User: The target is the type II toxin-antitoxin system HicB family antitoxin from Lactobacillaceae.

Target sequence: MSESKFTSYPAVFSQVGHPITVVFPDIPELTVSGENYAEAIVNATTSLKRYLEKNRNSNPSSKPSALKNVRDSFPKNLVQLVAVELNN

Starting minibinder: NSELLLLSDSEMEELYRLLRRYKRKRRRTSSPIGIRYLSADIAFVEDVIAQAEEAREEAAAEAAQ

Co-folded model of the target and the binder:
Amino acid sequence: MSESKFTSYPAVFSQVGHPITVVFPDIPELTVSGENYAEAIVNATTSLKRYLEKNRNSNPSSKPSALKNVRDSFPKNLVQLVAVELNN
Amino acid sequence: NSELLLLSDSEMEELYRLLRRYKRKRRRTSSPIGIRYLSADIAFVEDVIAQAEEAREEAAAEAAQ
């Protein structure tokens, strides 16, 4: 089956000074940053795609948390799903 | 809302540029799954811009007092 696979993970954007830091609560080893929100969004998307492609042969140990739950845990942060398309 | 998204003019311009870039990519994409993926990313960027514009309006109103 050569169908595209979508996946998404919630990302938490922190601005305690510069740069803007992006963390994925379900993938703690994946931390990215950007000098502004546009760069941080692009870097989060690119890094998530790369990470998941490197680990496509592993069973993911972390399923994505629900966006609502992460927003409830980080009410003072920008929290959004980052969606990526994975190539086989 | 919060000062979290009180952005500079140049930061706002980068967000609008990113939005235009994502919309162009969606227009070139023929896969229905790809269109859905890009539409979610577009909605995210639009939400950030909306919050940042609201923060600017609130800051401008406070400065005018």
């Amino acid at each position: 089956m050569s169908e595209s696979k979508f996946t998404s993970y919630p990302a938490v954007f922190s601005q305690v000074g510069h740069p803007i830091t992006v963390v994925f609560p379900d993938i703690p080893e994946l931390t990215v940053s950007g000098e502004n929100y546009a760069e941080a969004i692009v870097n989060a998307t690119t890094s998530l795609k790369r990470y998941l492609e490197k680990n496509r042969n592993s069973n993911p140990s972390s399923k994505p948390s629900a966006l609502k739950n992460v927003r409830d845990s980080f009410p003072k942060n920008l929290v959004q799903l980052v969606a990526v398309e994975l190539n086989n | 809302n919060s000062e979290l998204l009180l952005l500079s003019d140049s930061e706002m311009e980068e967000l609008y540029r990113l939005l235009r870039r994502y919309k162009r990519k969606r227009r070139r994409t023929s896969s229905p799954i790809g269109i859905r993926y890009l539409s979610a990313d577009i909605a995210f960027v639009e939400d950030v811009i909306a919050q940042a514009e609201e923060a600017r309006e609130e800051a401008a109103a406070e400065a005018a007092q």

All structures and binding effects here are computed predictions, not measurements.

The first round is L18I/I33M. Binder L18, in helix 1, rests against target A38, I41 and V42, and binder I33, in helix 2, against target S4 and F6. What happens?

Reply: Predicted affinity is lower, and no reliable binding pose emerges. Isoleucine branches closer to the backbone than leucine and may fit that hydrophobic patch less well, but either mutation could be responsible.

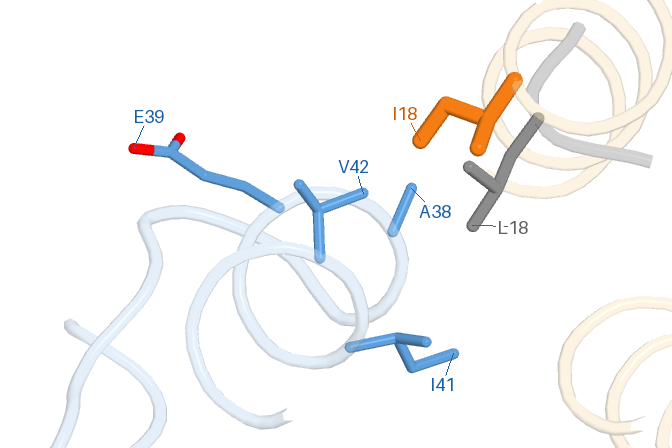
L18I beside target A38, I41 and V42, with the old side chain gray, the new one orange and target residues blue. The close-ups each come from a single predicted structure, whose polar contacts are dashed; the description keeps to bonds found in a majority of the models.

User: What about I33R/F44Q? Both sit in helix 2, I33 against target S4 and F6, and F44 against target F13, I41 and Q80.

Reply: The modelled interaction gets weaker, and the binder's placement is uncertain. Both mutations put polar groups against largely nonpolar surfaces, which probably costs hydrophobic packing.

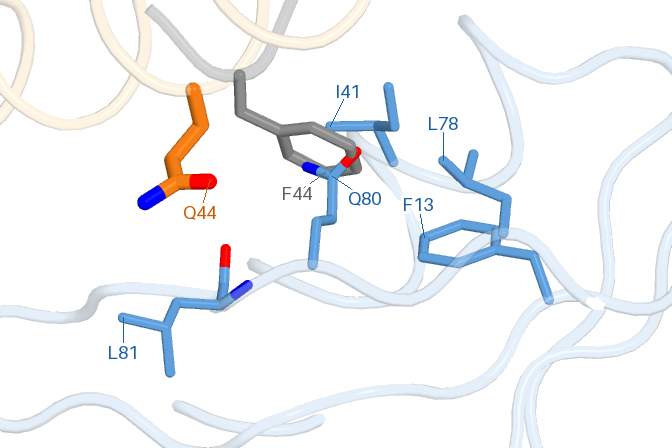
F44Q among target F13, I41, L78 and Q80.

User: And L4A/L15I? Loop residue L4 grazes target Q15, Y37 and K76, while L15 in helix 1 lies on target Y37 and A38.

Reply: Predicted affinity is lower than for the parent sequence. There is no dependable pose to inspect, though shortening one leucine and reshaping the other may loosen the fit around target Y37.

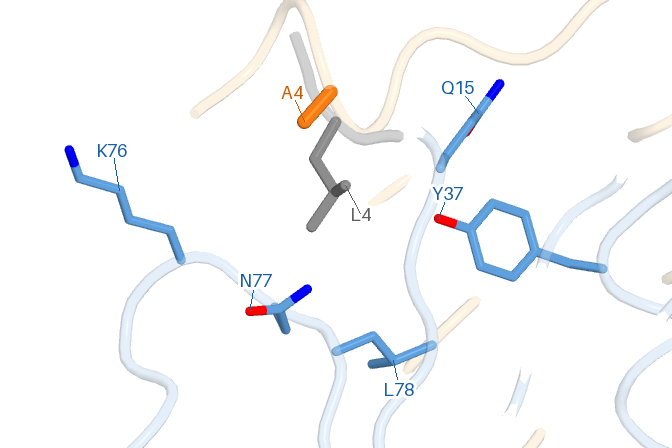
L4A overlaid on the parent pose, near target Q15, Y37 and K76.

User: G34W/F44Q changes a helix 2 glycine that just reaches target F6, plus the ring lying on target F13, I41 and Q80. How does it fare?

Reply: The modelled interaction gets much weaker, with no trustworthy pose. Tryptophan may crowd target F6 while glutamine gives up aromatic packing, but this round cannot separate the two.

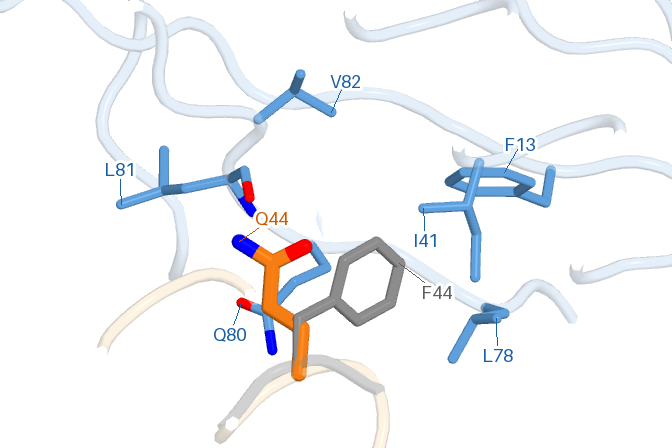
F44Q overlaid on the parent pose, near target F13, I41 and Q80.

User: What does L18R do alone, where the leucine meets target A38, I41 and V42?

Reply: Predicted affinity is far lower, and the binder cannot be placed with confidence. This nonpolar face of the target helix probably offers nothing to compensate for burying arginine's charge.

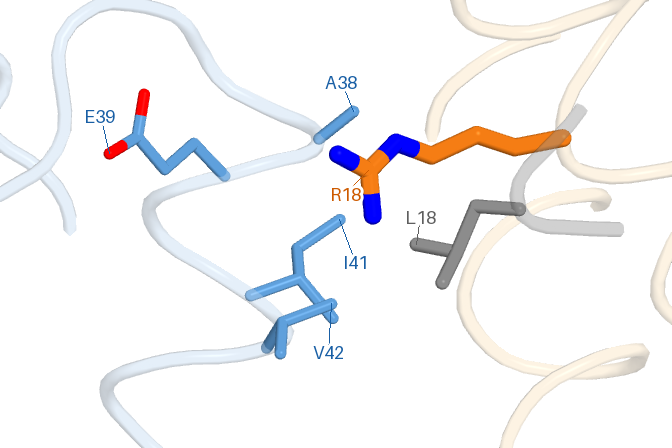
L18R facing target A38, I41 and V42.

User: Next is L4D/A40M. Binder L4 skims target Q15, Y37 and K76, and A40 in the binder's helix 2 has no consistent contact.

Reply: The modelled interaction gets stronger, so this becomes the parent sequence. Binder M40 reaches target L81, binder D41 gains packing against target A83, and binder D4 only brushes target Q15. Methionine's longer nonpolar chain plausibly fills space over the target strand, although neither mutation is tested alone.

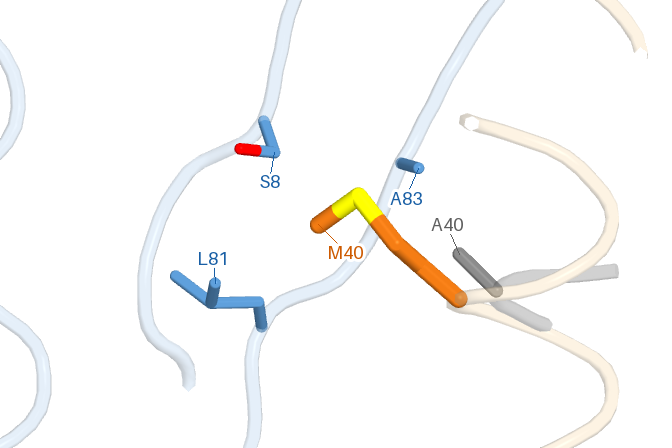
A40M beside target S8, L81 and A83.

User: How about Y22M/D47Q? Y22 in helix 1 lightly touches target I41, V42 and T45, and D47 in helix 2 hydrogen-bonds to target Q80.

Reply: Predicted affinity is about the same, and the parent sequence stays. Binder M22 makes no lasting contact, while binder Q47 keeps the hydrogen bond, suggesting that target Q80 does not need a charged partner.

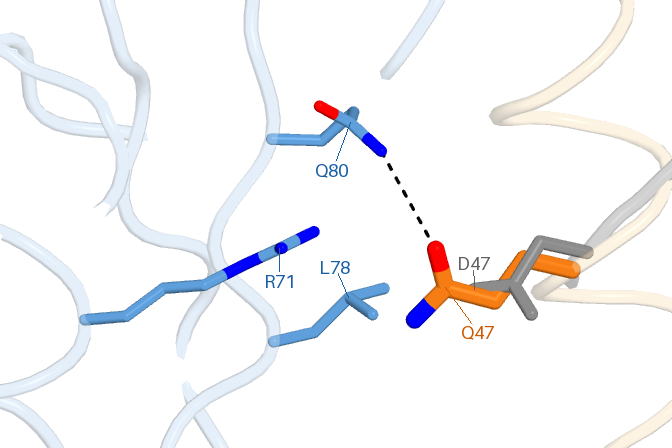
D47Q near target R71, L78 and Q80.

User: What follows from L7N, at a loop leucine that leans on target Y37?

Reply: The modelled interaction gets weaker. The asparagine has no stable contact, and binder L5 also loses its hold on target Y37. The leucine at position 7 therefore seems to help seat the loop against that ring.

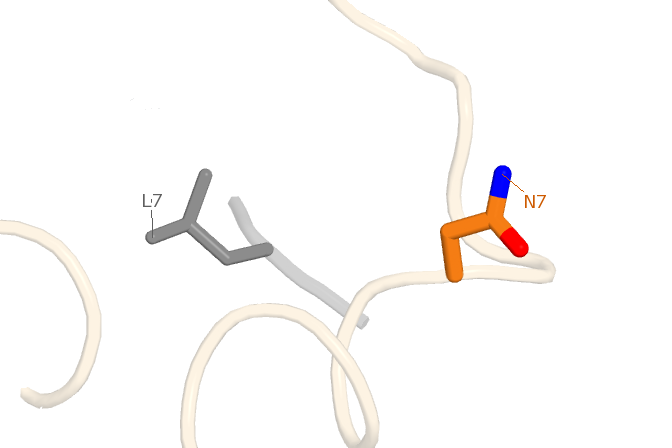
L7N with the old binder overlaid on the new pose and no target residue close enough to draw.

User: And Y37G/F44Y? The binder's own Y37, in helix 2, covers target F6, T7 and A83, while its F44 meets target F13, I41, L78 and Q80.

Reply: Predicted affinity is much lower, and the pose is unresolved. Glycine removes packing and can destabilize a helix, while tyrosine adds a hydroxyl in mostly nonpolar surroundings. Either could contribute.

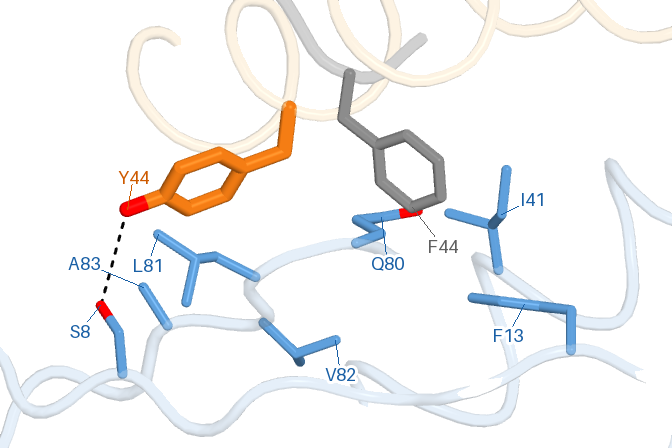
F44Y among target F13, I41, Q80 and V82.

User: I33V/Y37M alters binder I33, now on target F6, and binder Y37, on target F6, T7 and A83. What is the result?

Reply: The modelled interaction is essentially unchanged, so neither mutation is kept. Binder V33 touches target E85, and binder M37 lies across target F6, A83, V84 and E85. Binder D41 loses its packing on target A83 and its hydrogen bond to that residue's backbone, so gains and losses may cancel.

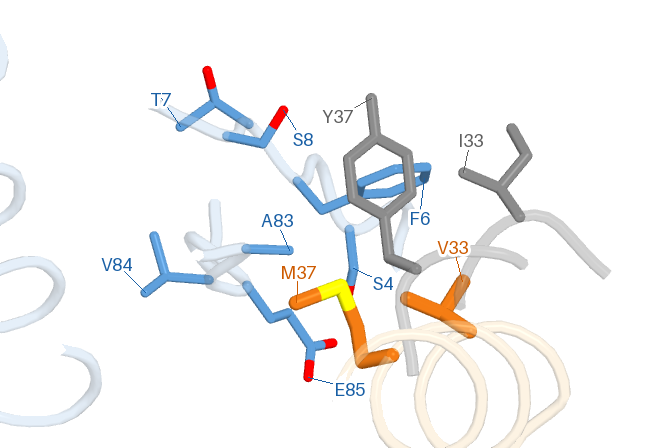
I33V/Y37M near target F6, A83, V84 and E85.

User: What about E14L/D47S? E14 in helix 1 scarcely reaches target A38, and binder D47 hydrogen-bonds to target Q80.

Reply: Predicted affinity is higher, and both mutations join the parent sequence. Binder L14 rests on target N36, while binder S47 packs against target Q80 and hydrogen-bonds to it through both side chain and backbone. The pose shifts: binder L5 moves from target Y37 to N77 and L78, binder L7 gains target L78, and binder Y37 leaves target F6 and A83. The small serine may allow a closer approach, but the credit belongs to the pair.

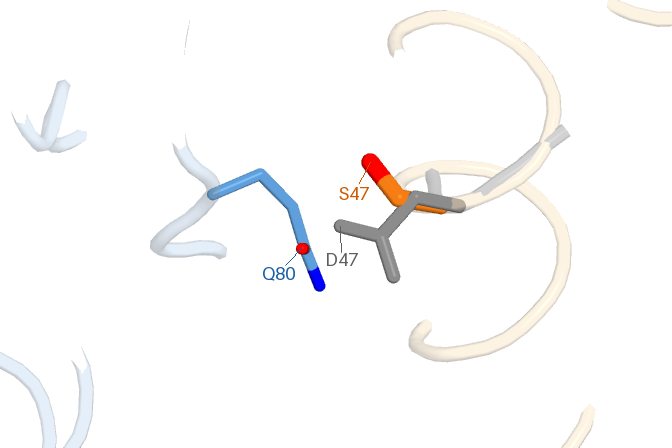
D47S beside target Q80, with the old binder overlaid on the new pose.

User: Now E11D/R36E. E11 in helix 1 contacts target N36 and Y37, hydrogen-bonding to the latter's backbone. R36 in helix 2 forms a salt bridge with target E85.

Reply: The modelled interaction gets weaker. Binder D11 retains only packing on target Y37, perhaps being too short for the hydrogen bond. Binder E36 puts a negative charge near target E85, probably turning attraction into repulsion.

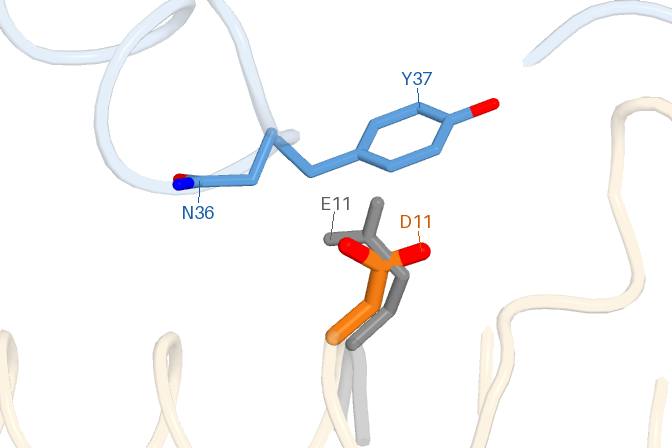
E11D next to target N36 and Y37.

User: How does L15F/Y22L do? Binder L15 sits on target Y37 and A38, and binder Y22 grazes target V42.

Reply: Predicted affinity is far lower, with no convincing pose. Phenylalanine may be too bulky at position 15, a likelier cause than the peripheral position 22, though neither mutation is isolated.

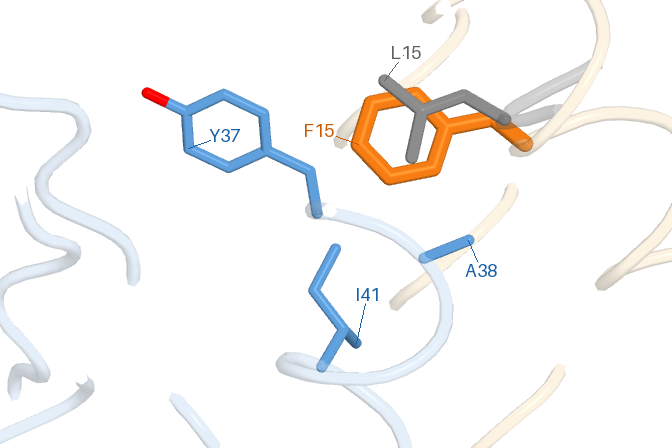
L15F facing target Y37, A38 and I41.

User: And F44Q by itself? The ring currently contacts target F13, I41, Q80, L81 and V82.

Reply: The modelled interaction gets much weaker. Glutamine touches target V82 and hydrogen-bonds to the backbone of target A83. Elsewhere, binder L7 loses target L78, binder L18 loses target I41, and binder S47 loses its backbone hydrogen bond to target Q80. A new polar bond apparently cannot replace a ring that anchors the wider interface.

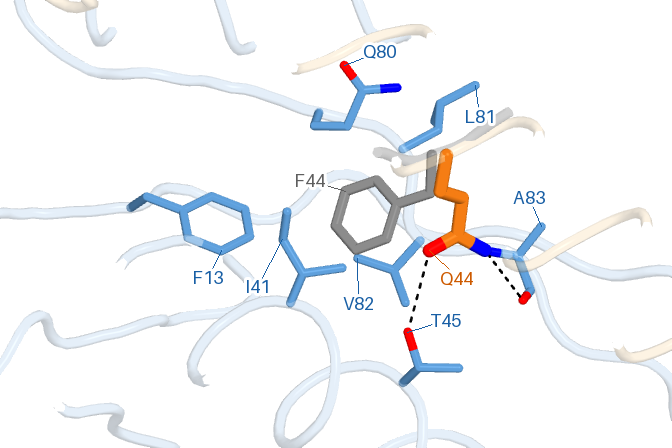
F44Q among target F13, I41, V82 and A83.

User: What of E11R, where the glutamate touches target N36 and Y37 and bonds to the latter's backbone?

Reply: Predicted affinity is much lower, and no pose is well defined. Glutamate probably accepts a hydrogen bond from a backbone NH, a role that arginine's larger, positive side chain cannot fill.

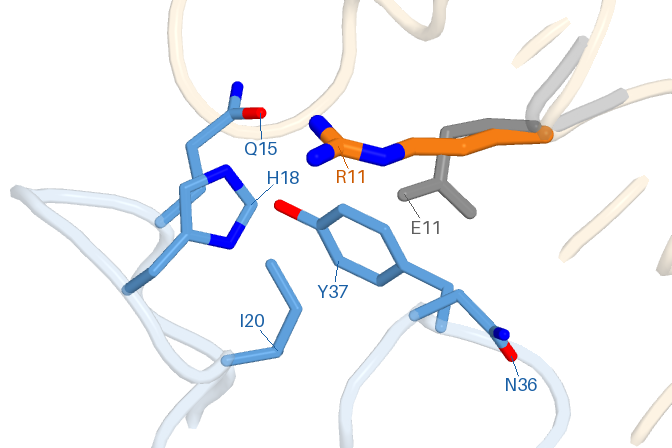
E11R overlaid on the parent pose, near target N36 and Y37.

User: In L5M/Y37F, loop residue L5 starts against target N77 and L78, and binder Y37 against target K49. What happens?

Reply: The modelled interaction gets far weaker. Binder F37 reaches target F6 and V84, and binder D4 gains target Q15, but binder M5 only brushes target Y37. Binder L7 loses target L78, and binder E11 loses its packing and hydrogen bond with target Y37. These losses near the binder's N-terminus may outweigh the gains.

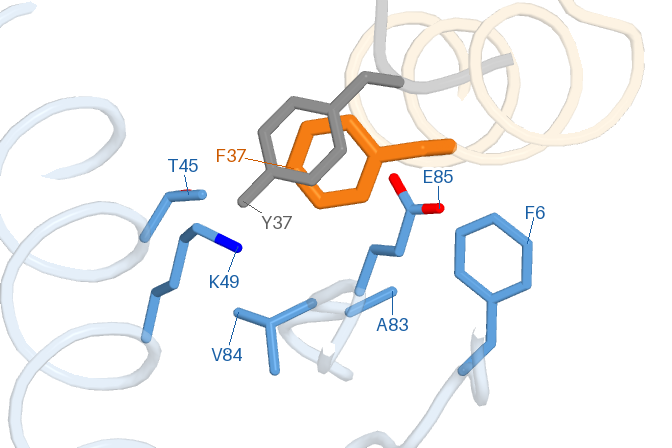
Y37F near target F6, K49 and V84.

User: How about L18W/Y37W? Binder L18 lies on target A38, I41 and V42, and binder Y37 on target K49.

Reply: Predicted affinity is far lower, leaving no reliable placement. Tryptophan may overfill the leucine's site, although the second large ring could also interfere.

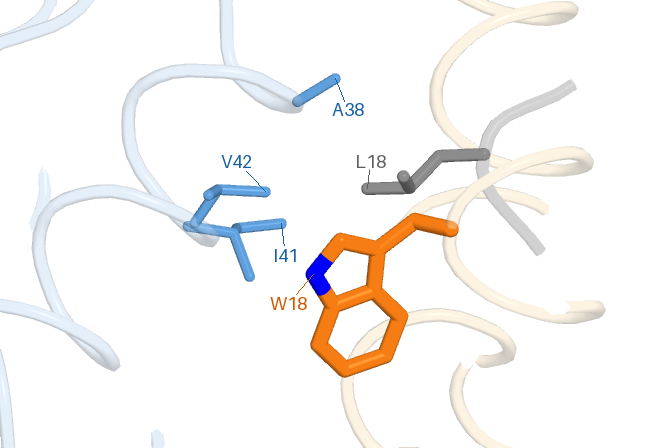
L18W facing target A38, I41 and V42.

User: And Y37I, replacing the binder tyrosine that rests on target K49?

Reply: The modelled interaction gets stronger, and the mutation is kept. Binder I37 packs across target F6, A83, V84 and E85. The pose shifts again: binder I33 gains target S4 and K5, binder L5 returns from target N77 and L78 to target Y37, and binder L7 leaves target L78. A compact nonpolar side chain seems to suit these strands.

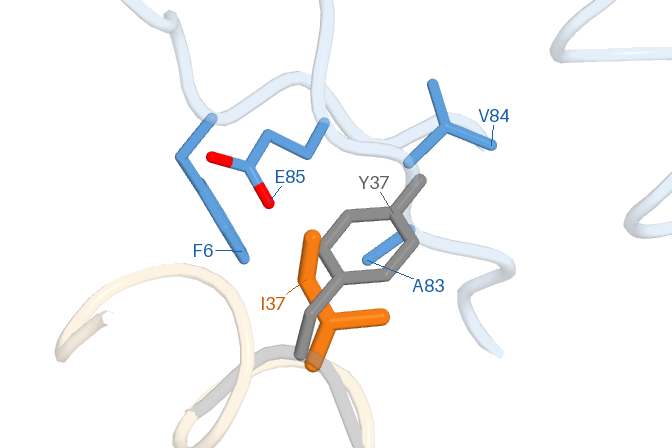
Y37I beside target F6, A83, V84 and E85, with the old binder overlaid on the new pose.

User: Which design is best overall, and what does this target want from a binder?

Reply: The best carries L4D/E14L/Y37I/A40M/D47S, with a confidently modelled interface and far higher predicted affinity than the start.

Its sequence: NSEDLLLSDSEMELLYRLLRRYKRKRRRTSSPIGIRILSMDIAFVESVIAQAEEAREEAAAEAAQ

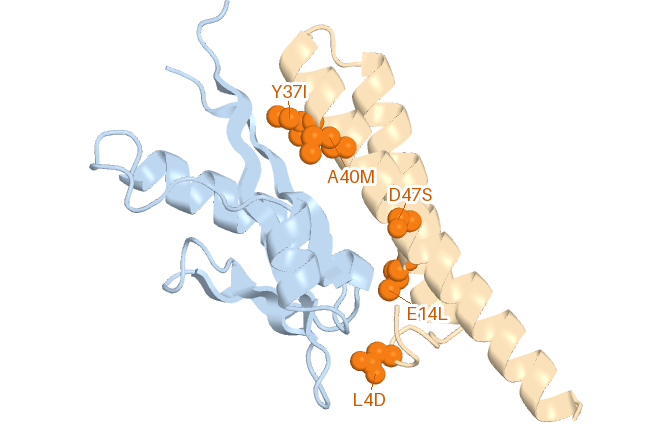
The whole final complex, with the target pale blue, the binder pale orange and side chains that differ from the start as orange spheres.

The predictions favor hydrophobic packing across two neighboring surfaces. Binder leucines 5, 7, 15 and 18 cover the target helix at Y37, A38, I41 and V42. Binder I33, I37, M40 and V48 cover the target strands around F6, L78, L81 and A83. Between them, binder position 44 favors phenylalanine, spanning target F13 and I41.

Among the binder's polar positions, the predictions favor keeping glutamate at 11 and, less certainly, arginine at 36. Serine at 47, leucine at 14, aspartate at 4 and methionine at 40 are supported only in pairs. The clearest things to avoid are arginine at 11 or 18, glutamine at 44 and asparagine at 7. Paired mutations also caution against large rings at 15 or 18, glycine at 37 and a negative charge facing target E85.